Student: The target is the archaeal UPF0147 protein DRN49_00640.

Target sequence: MVEDLSPARGSSLEESSSQSWEEKRDKAVQILEAVANDVGTPRNIRRAAKAAADELFNEKYTPAVRAANAIEMIEEIINDPNMPVFTRTQLWMAISILETIRSMPT

Starting nanobody: QVQLVESGGGLVQAGGSLRLSCAASGNLADILLTGWYRQTPGSQRELVATILLARDSDAGNTNYVDSVKGRFTISGDNAKNTVYLQMSSLKPEDTAVYYCNLRQIPESTGEIYRYWGQGTQVTVSS

Every structure and change in binding discussed here is predicted, not measured.

Numbering sequentially along each chain, the first mutant changes binder isoleucine 31 to leucine, leucine 33 to isoleucine and leucine 52 to isoleucine. Does binding go down?

Tutor: All three original residues touch target Trp92, with binder Leu33 also reaching target Ser96 and binder Leu52 reaching target Met93. Yes, predicted binding falls sharply, and no reliable complex emerges. Greasiness is preserved, so shape probably matters, though no single mutation can be blamed.

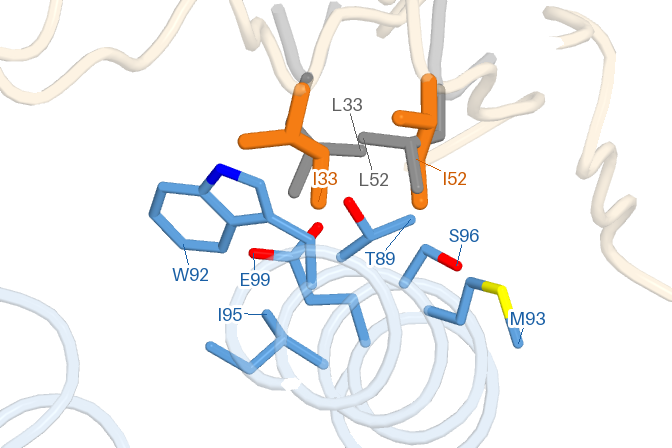
Leucines 33 and 52 to isoleucine, with old side chains gray, new ones orange and target residues, including Trp92 and Met93, blue. Only one of the repeated predictions is pictured each time, with dashes for its possible hydrogen bonds; the discussion ignores those that don't recur across predictions.

Student: How would arginine 103 to lysine change the interaction?

Tutor: The arginine lies against target Trp92 and forms salt bridges with Glu75 and Glu99. The mutation is predicted to weaken binding. Lysine keeps Trp92 and Glu99 but loses Glu75, probably because its single amine cannot span both acids.

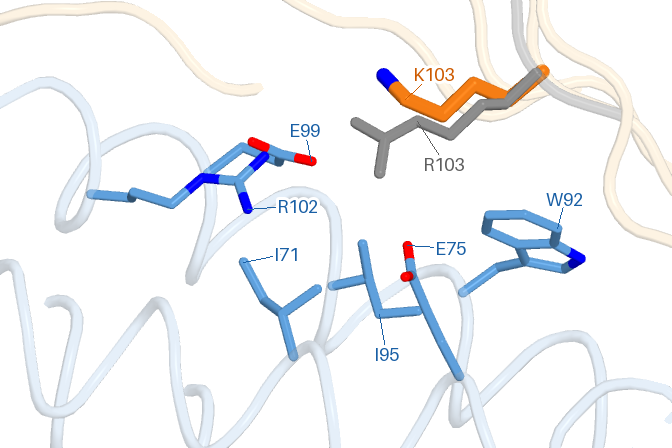
Arginine 103 to lysine, with target Glu75, Trp92 and Glu99.

Student: Is arginine 114 to lysine an improvement on the parent sequence, our best so far?

Tutor: This arginine also pairs with target Glu75. No, predicted binding is roughly equal. Lysine makes no lasting contact, suggesting that this salt bridge is dispensable. The parent sequence stays.

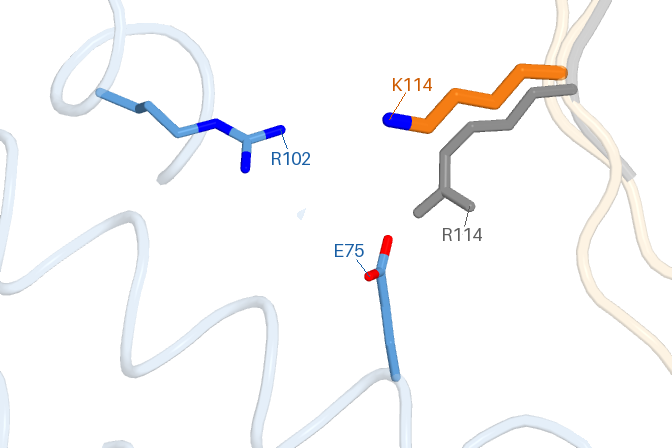
Arginine 114 to lysine, with target Glu75 and Arg102.

Student: Would alanine 54 to isoleucine be a step backward?

Tutor: The alanine has no stable contact with the target. No, this is a predicted step forward, and it becomes the parent sequence. Isoleucine only grazes target Thr89, which hardly explains the gain.

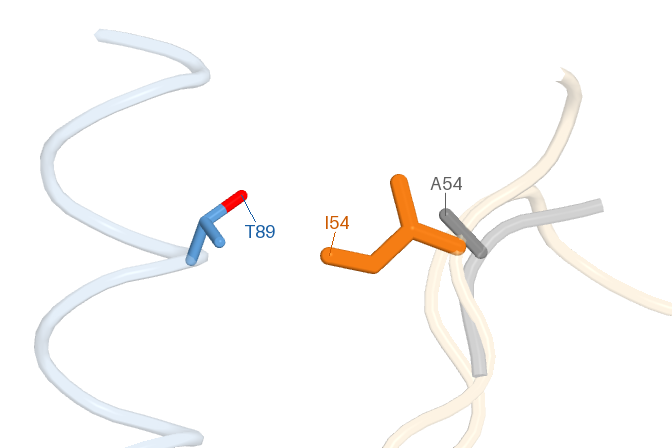
Alanine 54 to isoleucine, with target Thr89.

Student: On this new parent sequence, does binding go down after arginine 103 to lysine?

Tutor: The arginine still bridges target Glu75 and Glu99 beside Trp92. Yes, modelled binding goes down. Lysine again loses Glu75 and sits near the target's positive Arg102, which may add repulsion.

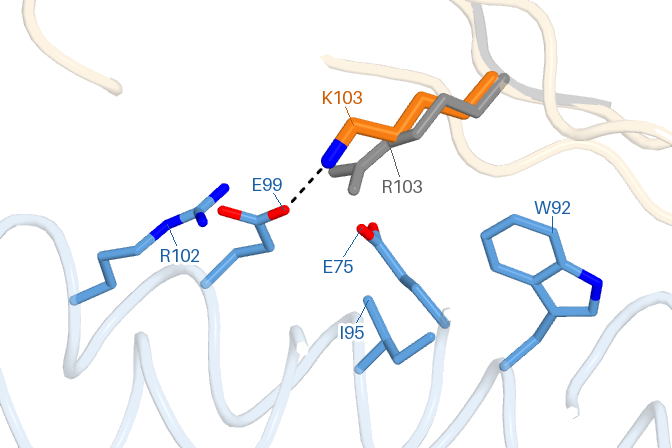
Arginine 103 to lysine, with target Glu75, Glu99 and Arg102.

Student: What would arginine 103 to histidine do?

Tutor: It replaces the same link between the target's two glutamates, and is expected to weaken binding greatly. No dependable binding arrangement appears. Histidine is shorter and mostly neutral, so it probably cannot supply either salt bridge.

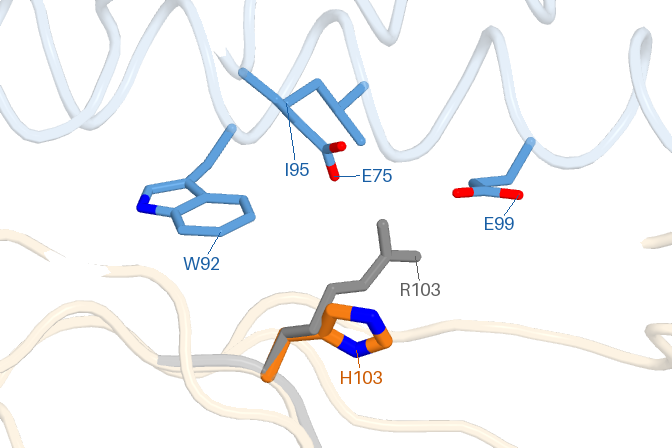
Arginine 103 to histidine, overlaid on the earlier pose, with target Glu75 and Glu99.

Student: Does isoleucine 31 to glutamine improve on the parent sequence?

Tutor: The isoleucine rests against target Thr89 and Trp92. Yes, it is a predicted improvement, and it is carried forward. Glutamine keeps that packing and adds hydrogen bonds to both residues and the backbone of target Val85, so an amide seems to suit this partly polar patch. Elsewhere, binder Thr50 gains a hydrogen bond to target Ser96, and binder Leu33 reaches target Ile95.

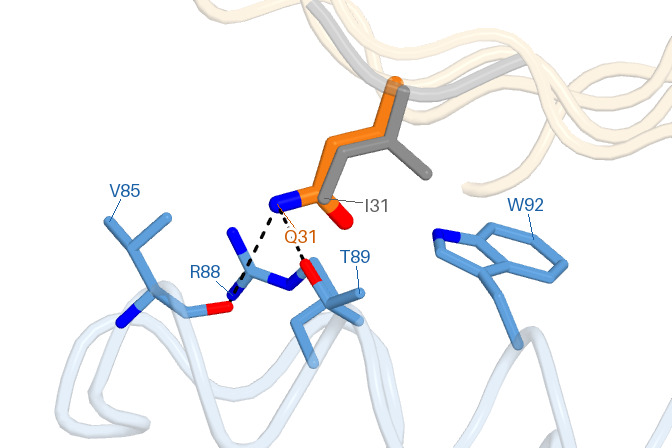
Isoleucine 31 to glutamine, with target Val85, Thr89 and Trp92.

Student: Would isoleucine 105 to valine, isoleucine 112 to leucine and tyrosine 113 to glutamate together be a step backward?

Tutor: Binder Ile105 touches target Ile78, Asn79 and Trp92, binder Ile112 touches target Glu75 and Ile78, and the tyrosine has no steady partner. No, the prediction is a step forward, and all three join the parent sequence. Valine trades target Trp92 for Arg88, leucine keeps the same partners, and glutamate stays out of contact. The CDR3 loop may fit better, but the credit cannot be divided.

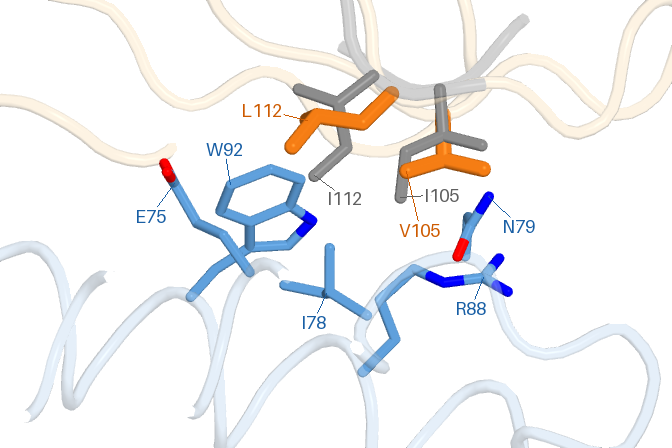
Isoleucine 105 to valine and isoleucine 112 to leucine, with target Glu75, Ile78 and Arg88.

Student: After leucine 33 to isoleucine alone, does binding drop?

Tutor: The leucine nestles against target Trp92, Ile95 and Ser96. Yes, predicted binding drops steeply. Isoleucine instead meets target Thr89, Trp92 and Met93, and binder Gln31 loses its hydrogen bond to the tryptophan. Branching next to the backbone probably fits poorly here.

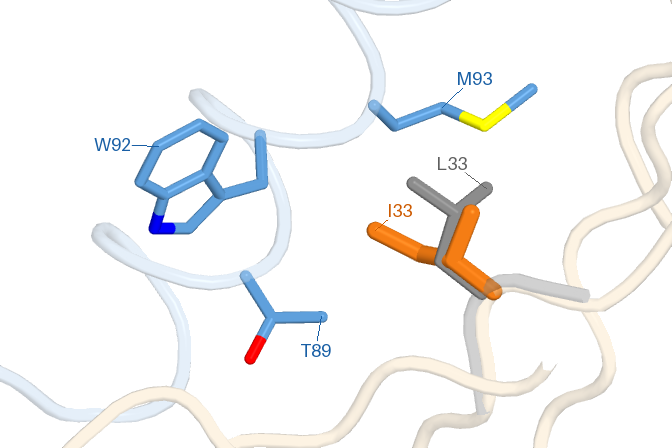
Leucine 33 to isoleucine, the old binder overlaid on the new pose, with target Thr89, Trp92 and Met93.

Student: How would leucine 33 to tyrosine, glutamate 111 to methionine and arginine 114 to phenylalanine change the interaction?

Tutor: The leucine has those same three partners, the glutamate brushes target Asn79, and the arginine pairs with target Glu75. Predicted binding hardly changes, so the parent sequence stays. Tyrosine keeps leucine's contacts and adds a hydrogen bond to target Glu99, methionine still brushes Asn79, and phenylalanine gives up the salt bridge. Gains and losses may cancel.

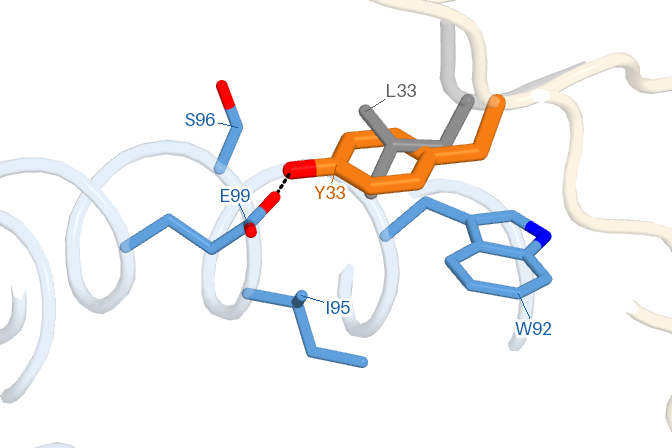
Leucine 33 to tyrosine, with target Trp92, Ile95, Ser96 and Glu99.

Student: Is the mutant with glutamine 31 to isoleucine, isoleucine 54 to leucine and serine 108 to threonine an improvement?

Tutor: The glutamine hydrogen-bonds to target Val85, Thr89 and Trp92, the isoleucine grazes Thr89, and the serine has no regular contact. No, it is a predicted step backward. Position 31 keeps its packing but loses its hydrogen bonds, a likely cost even though leucine sits more firmly against Thr89. Threonine finds no partner.

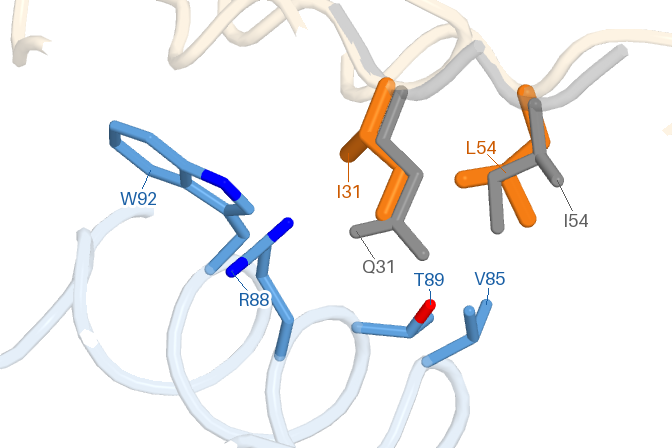
Glutamine 31 to isoleucine and isoleucine 54 to leucine, with target Val85, Thr89 and Trp92.

Student: Would leucine 33 to alanine, threonine 50 to serine and glycine 110 to alanine set the binder back?

Tutor: The leucine covers target Trp92, Ile95 and Ser96, the threonine hydrogen-bonds to Ser96, and the glycine backbone bonds to target Asn79. Yes, computed binding worsens greatly, leaving no trustworthy complex to inspect. Losing leucine's bulk is a plausible cause, but the other mutations may contribute.

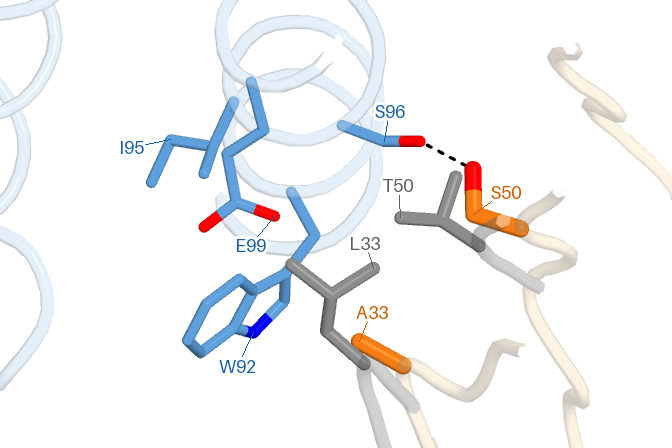
Leucine 33 to alanine and threonine 50 to serine, with target Trp92, Ile95 and Ser96.

Student: Does binding go down with leucine 33 to alanine, valine 105 to isoleucine and glutamate 111 to leucine?

Tutor: The leucine covers that same patch, the valine touches target Ile78, Asn79 and Arg88, and the glutamate skims Asn79. Yes, predicted binding goes far down. Alanine keeps only target Trp92, isoleucine adds a contact with that tryptophan, and the new leucine has no steady partner. A gap at binder position 33 is again a suspect, though it is not isolated.

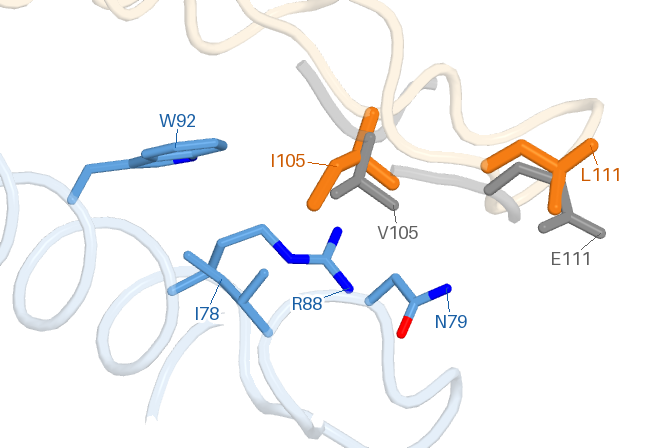
Valine 105 to isoleucine and glutamate 111 to leucine, with target Ile78, Asn79 and Trp92.

Student: How would glutamate 111 to leucine alone affect the interaction?

Tutor: The glutamate only skims target Asn79. Binding is expected to stay about level, and the mutation is not kept. Leucine touches Asn79 just as lightly, so it probably does not explain the previous loss by itself.

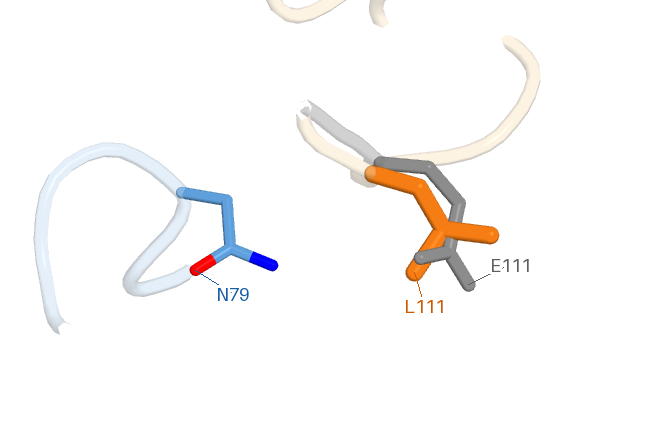
Glutamate 111 to leucine, with target Asn79.

Student: Would glutamine 31 to isoleucine, valine 105 to isoleucine and leucine 112 to isoleucine improve on the parent sequence?

Tutor: The glutamine bonds to target Val85, Thr89 and Trp92, while the other two share target Ile78, with valine also on Asn79 and Arg88 and leucine on Glu75. No, the prediction is a step backward. Position 31 loses its hydrogen bonds, 105 swaps target Arg88 for Trp92, and 112 keeps its partners. Each mutation restores a starting residue, and the missing amide likely accounts for some of the loss.

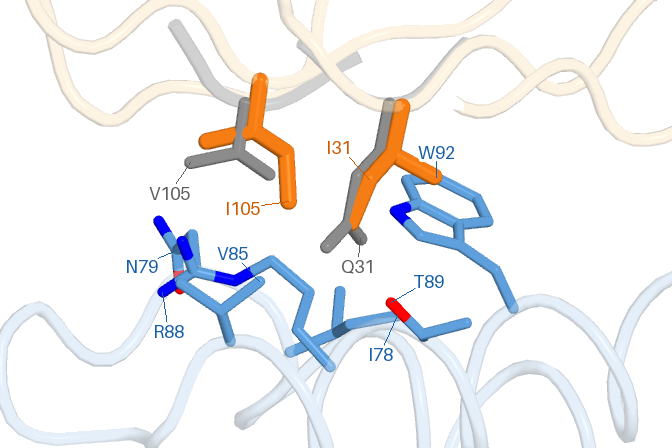
Glutamine 31 and valine 105 to isoleucine, with target Ile78, Arg88, Thr89 and Trp92.

Student: Would arginine 103 to serine, leucine 112 to asparagine and arginine 114 to asparagine be a step backward?

Tutor: All three contact target Glu75. Binder Arg103 also holds target Glu99 and Trp92, and the leucine meets target Ile78. Yes, predicted binding worsens severely, with no convincing placement on the target. Short, neutral replacements probably sacrifice both charge pairing and packing.

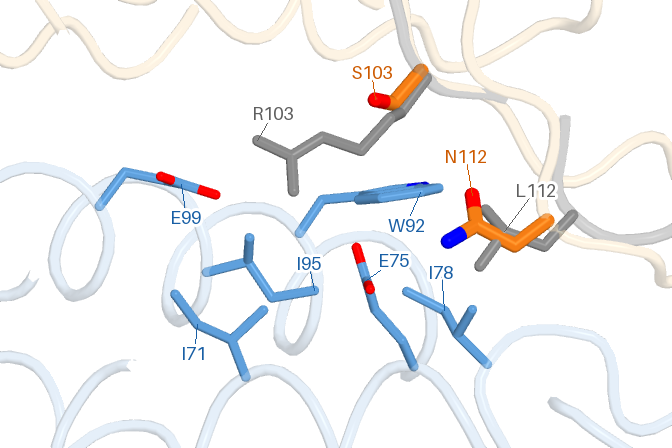
Arginine 103 to serine and leucine 112 to asparagine, overlaid on the earlier pose, with target Glu75, Ile78 and Glu99.

Student: After threonine 50 to aspartate, does binding go down?

Tutor: The threonine hydrogen-bonds to target Ser96. Yes, modelled binding falls sharply. Aspartate keeps that bond, but the binder shifts: its Gln31 loses hydrogen bonds to target Trp92 and the Thr89 backbone, and its Leu33 leaves target Ile95. A charge may be costly to bury here.

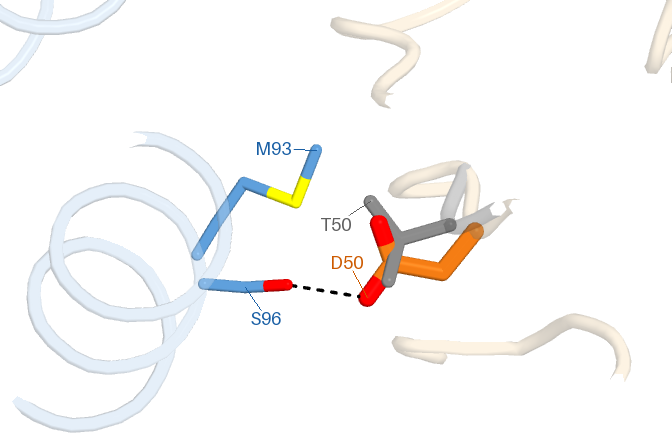
Threonine 50 to aspartate, the old binder overlaid on the new pose, with target Met93 and Ser96.

Student: Which design comes out best overall?

Tutor: The one carrying Gln31, Ile54, Val105, Leu112 and Glu113. It is predicted to bind far better than the start, with a confidently modelled interface.

Final sequence: QVQLVESGGGLVQAGGSLRLSCAASGNLADQLLTGWYRQTPGSQRELVATILLIRDSDAGNTNYVDSVKGRFTISGDNAKNTVYLQMSSLKPEDTAVYYCNLRQVPESTGELERYWGQGTQVTVSS

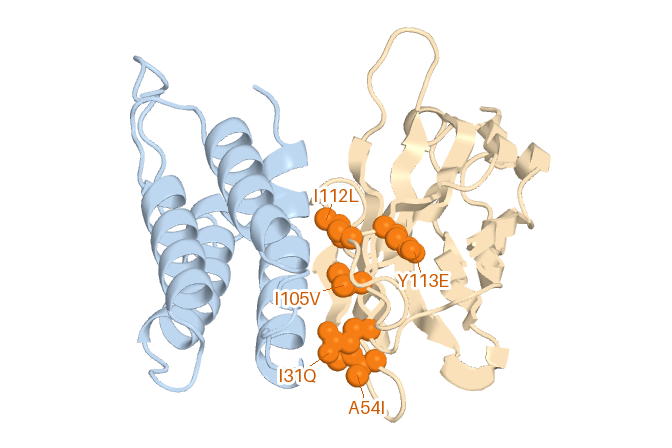
The whole final complex, with the target pale blue, the binder pale orange and side chains that differ from the start as orange spheres.

Student: What does this target want from a binder?

Tutor: The predictions favor close packing around target Trp92, bordered by well-placed polar groups. On the binder, that means arginine at 103 to span target Glu75 and Glu99, and glutamine at 31 to hydrogen-bond with target Val85, Thr89 and Trp92. Leucine at 33 covers target Trp92, Ile95 and Ser96, though tyrosine is tolerated in one combination.

They also favor neutral threonine at binder position 50, isoleucine over alanine at 54, and Val105 and Leu112 against target Ile78, as a set with Glu113. Binder positions 111 and 114 look forgiving. They argue against lysine or histidine at 103, aspartate at 50, and isoleucine or, probably, alanine at 33.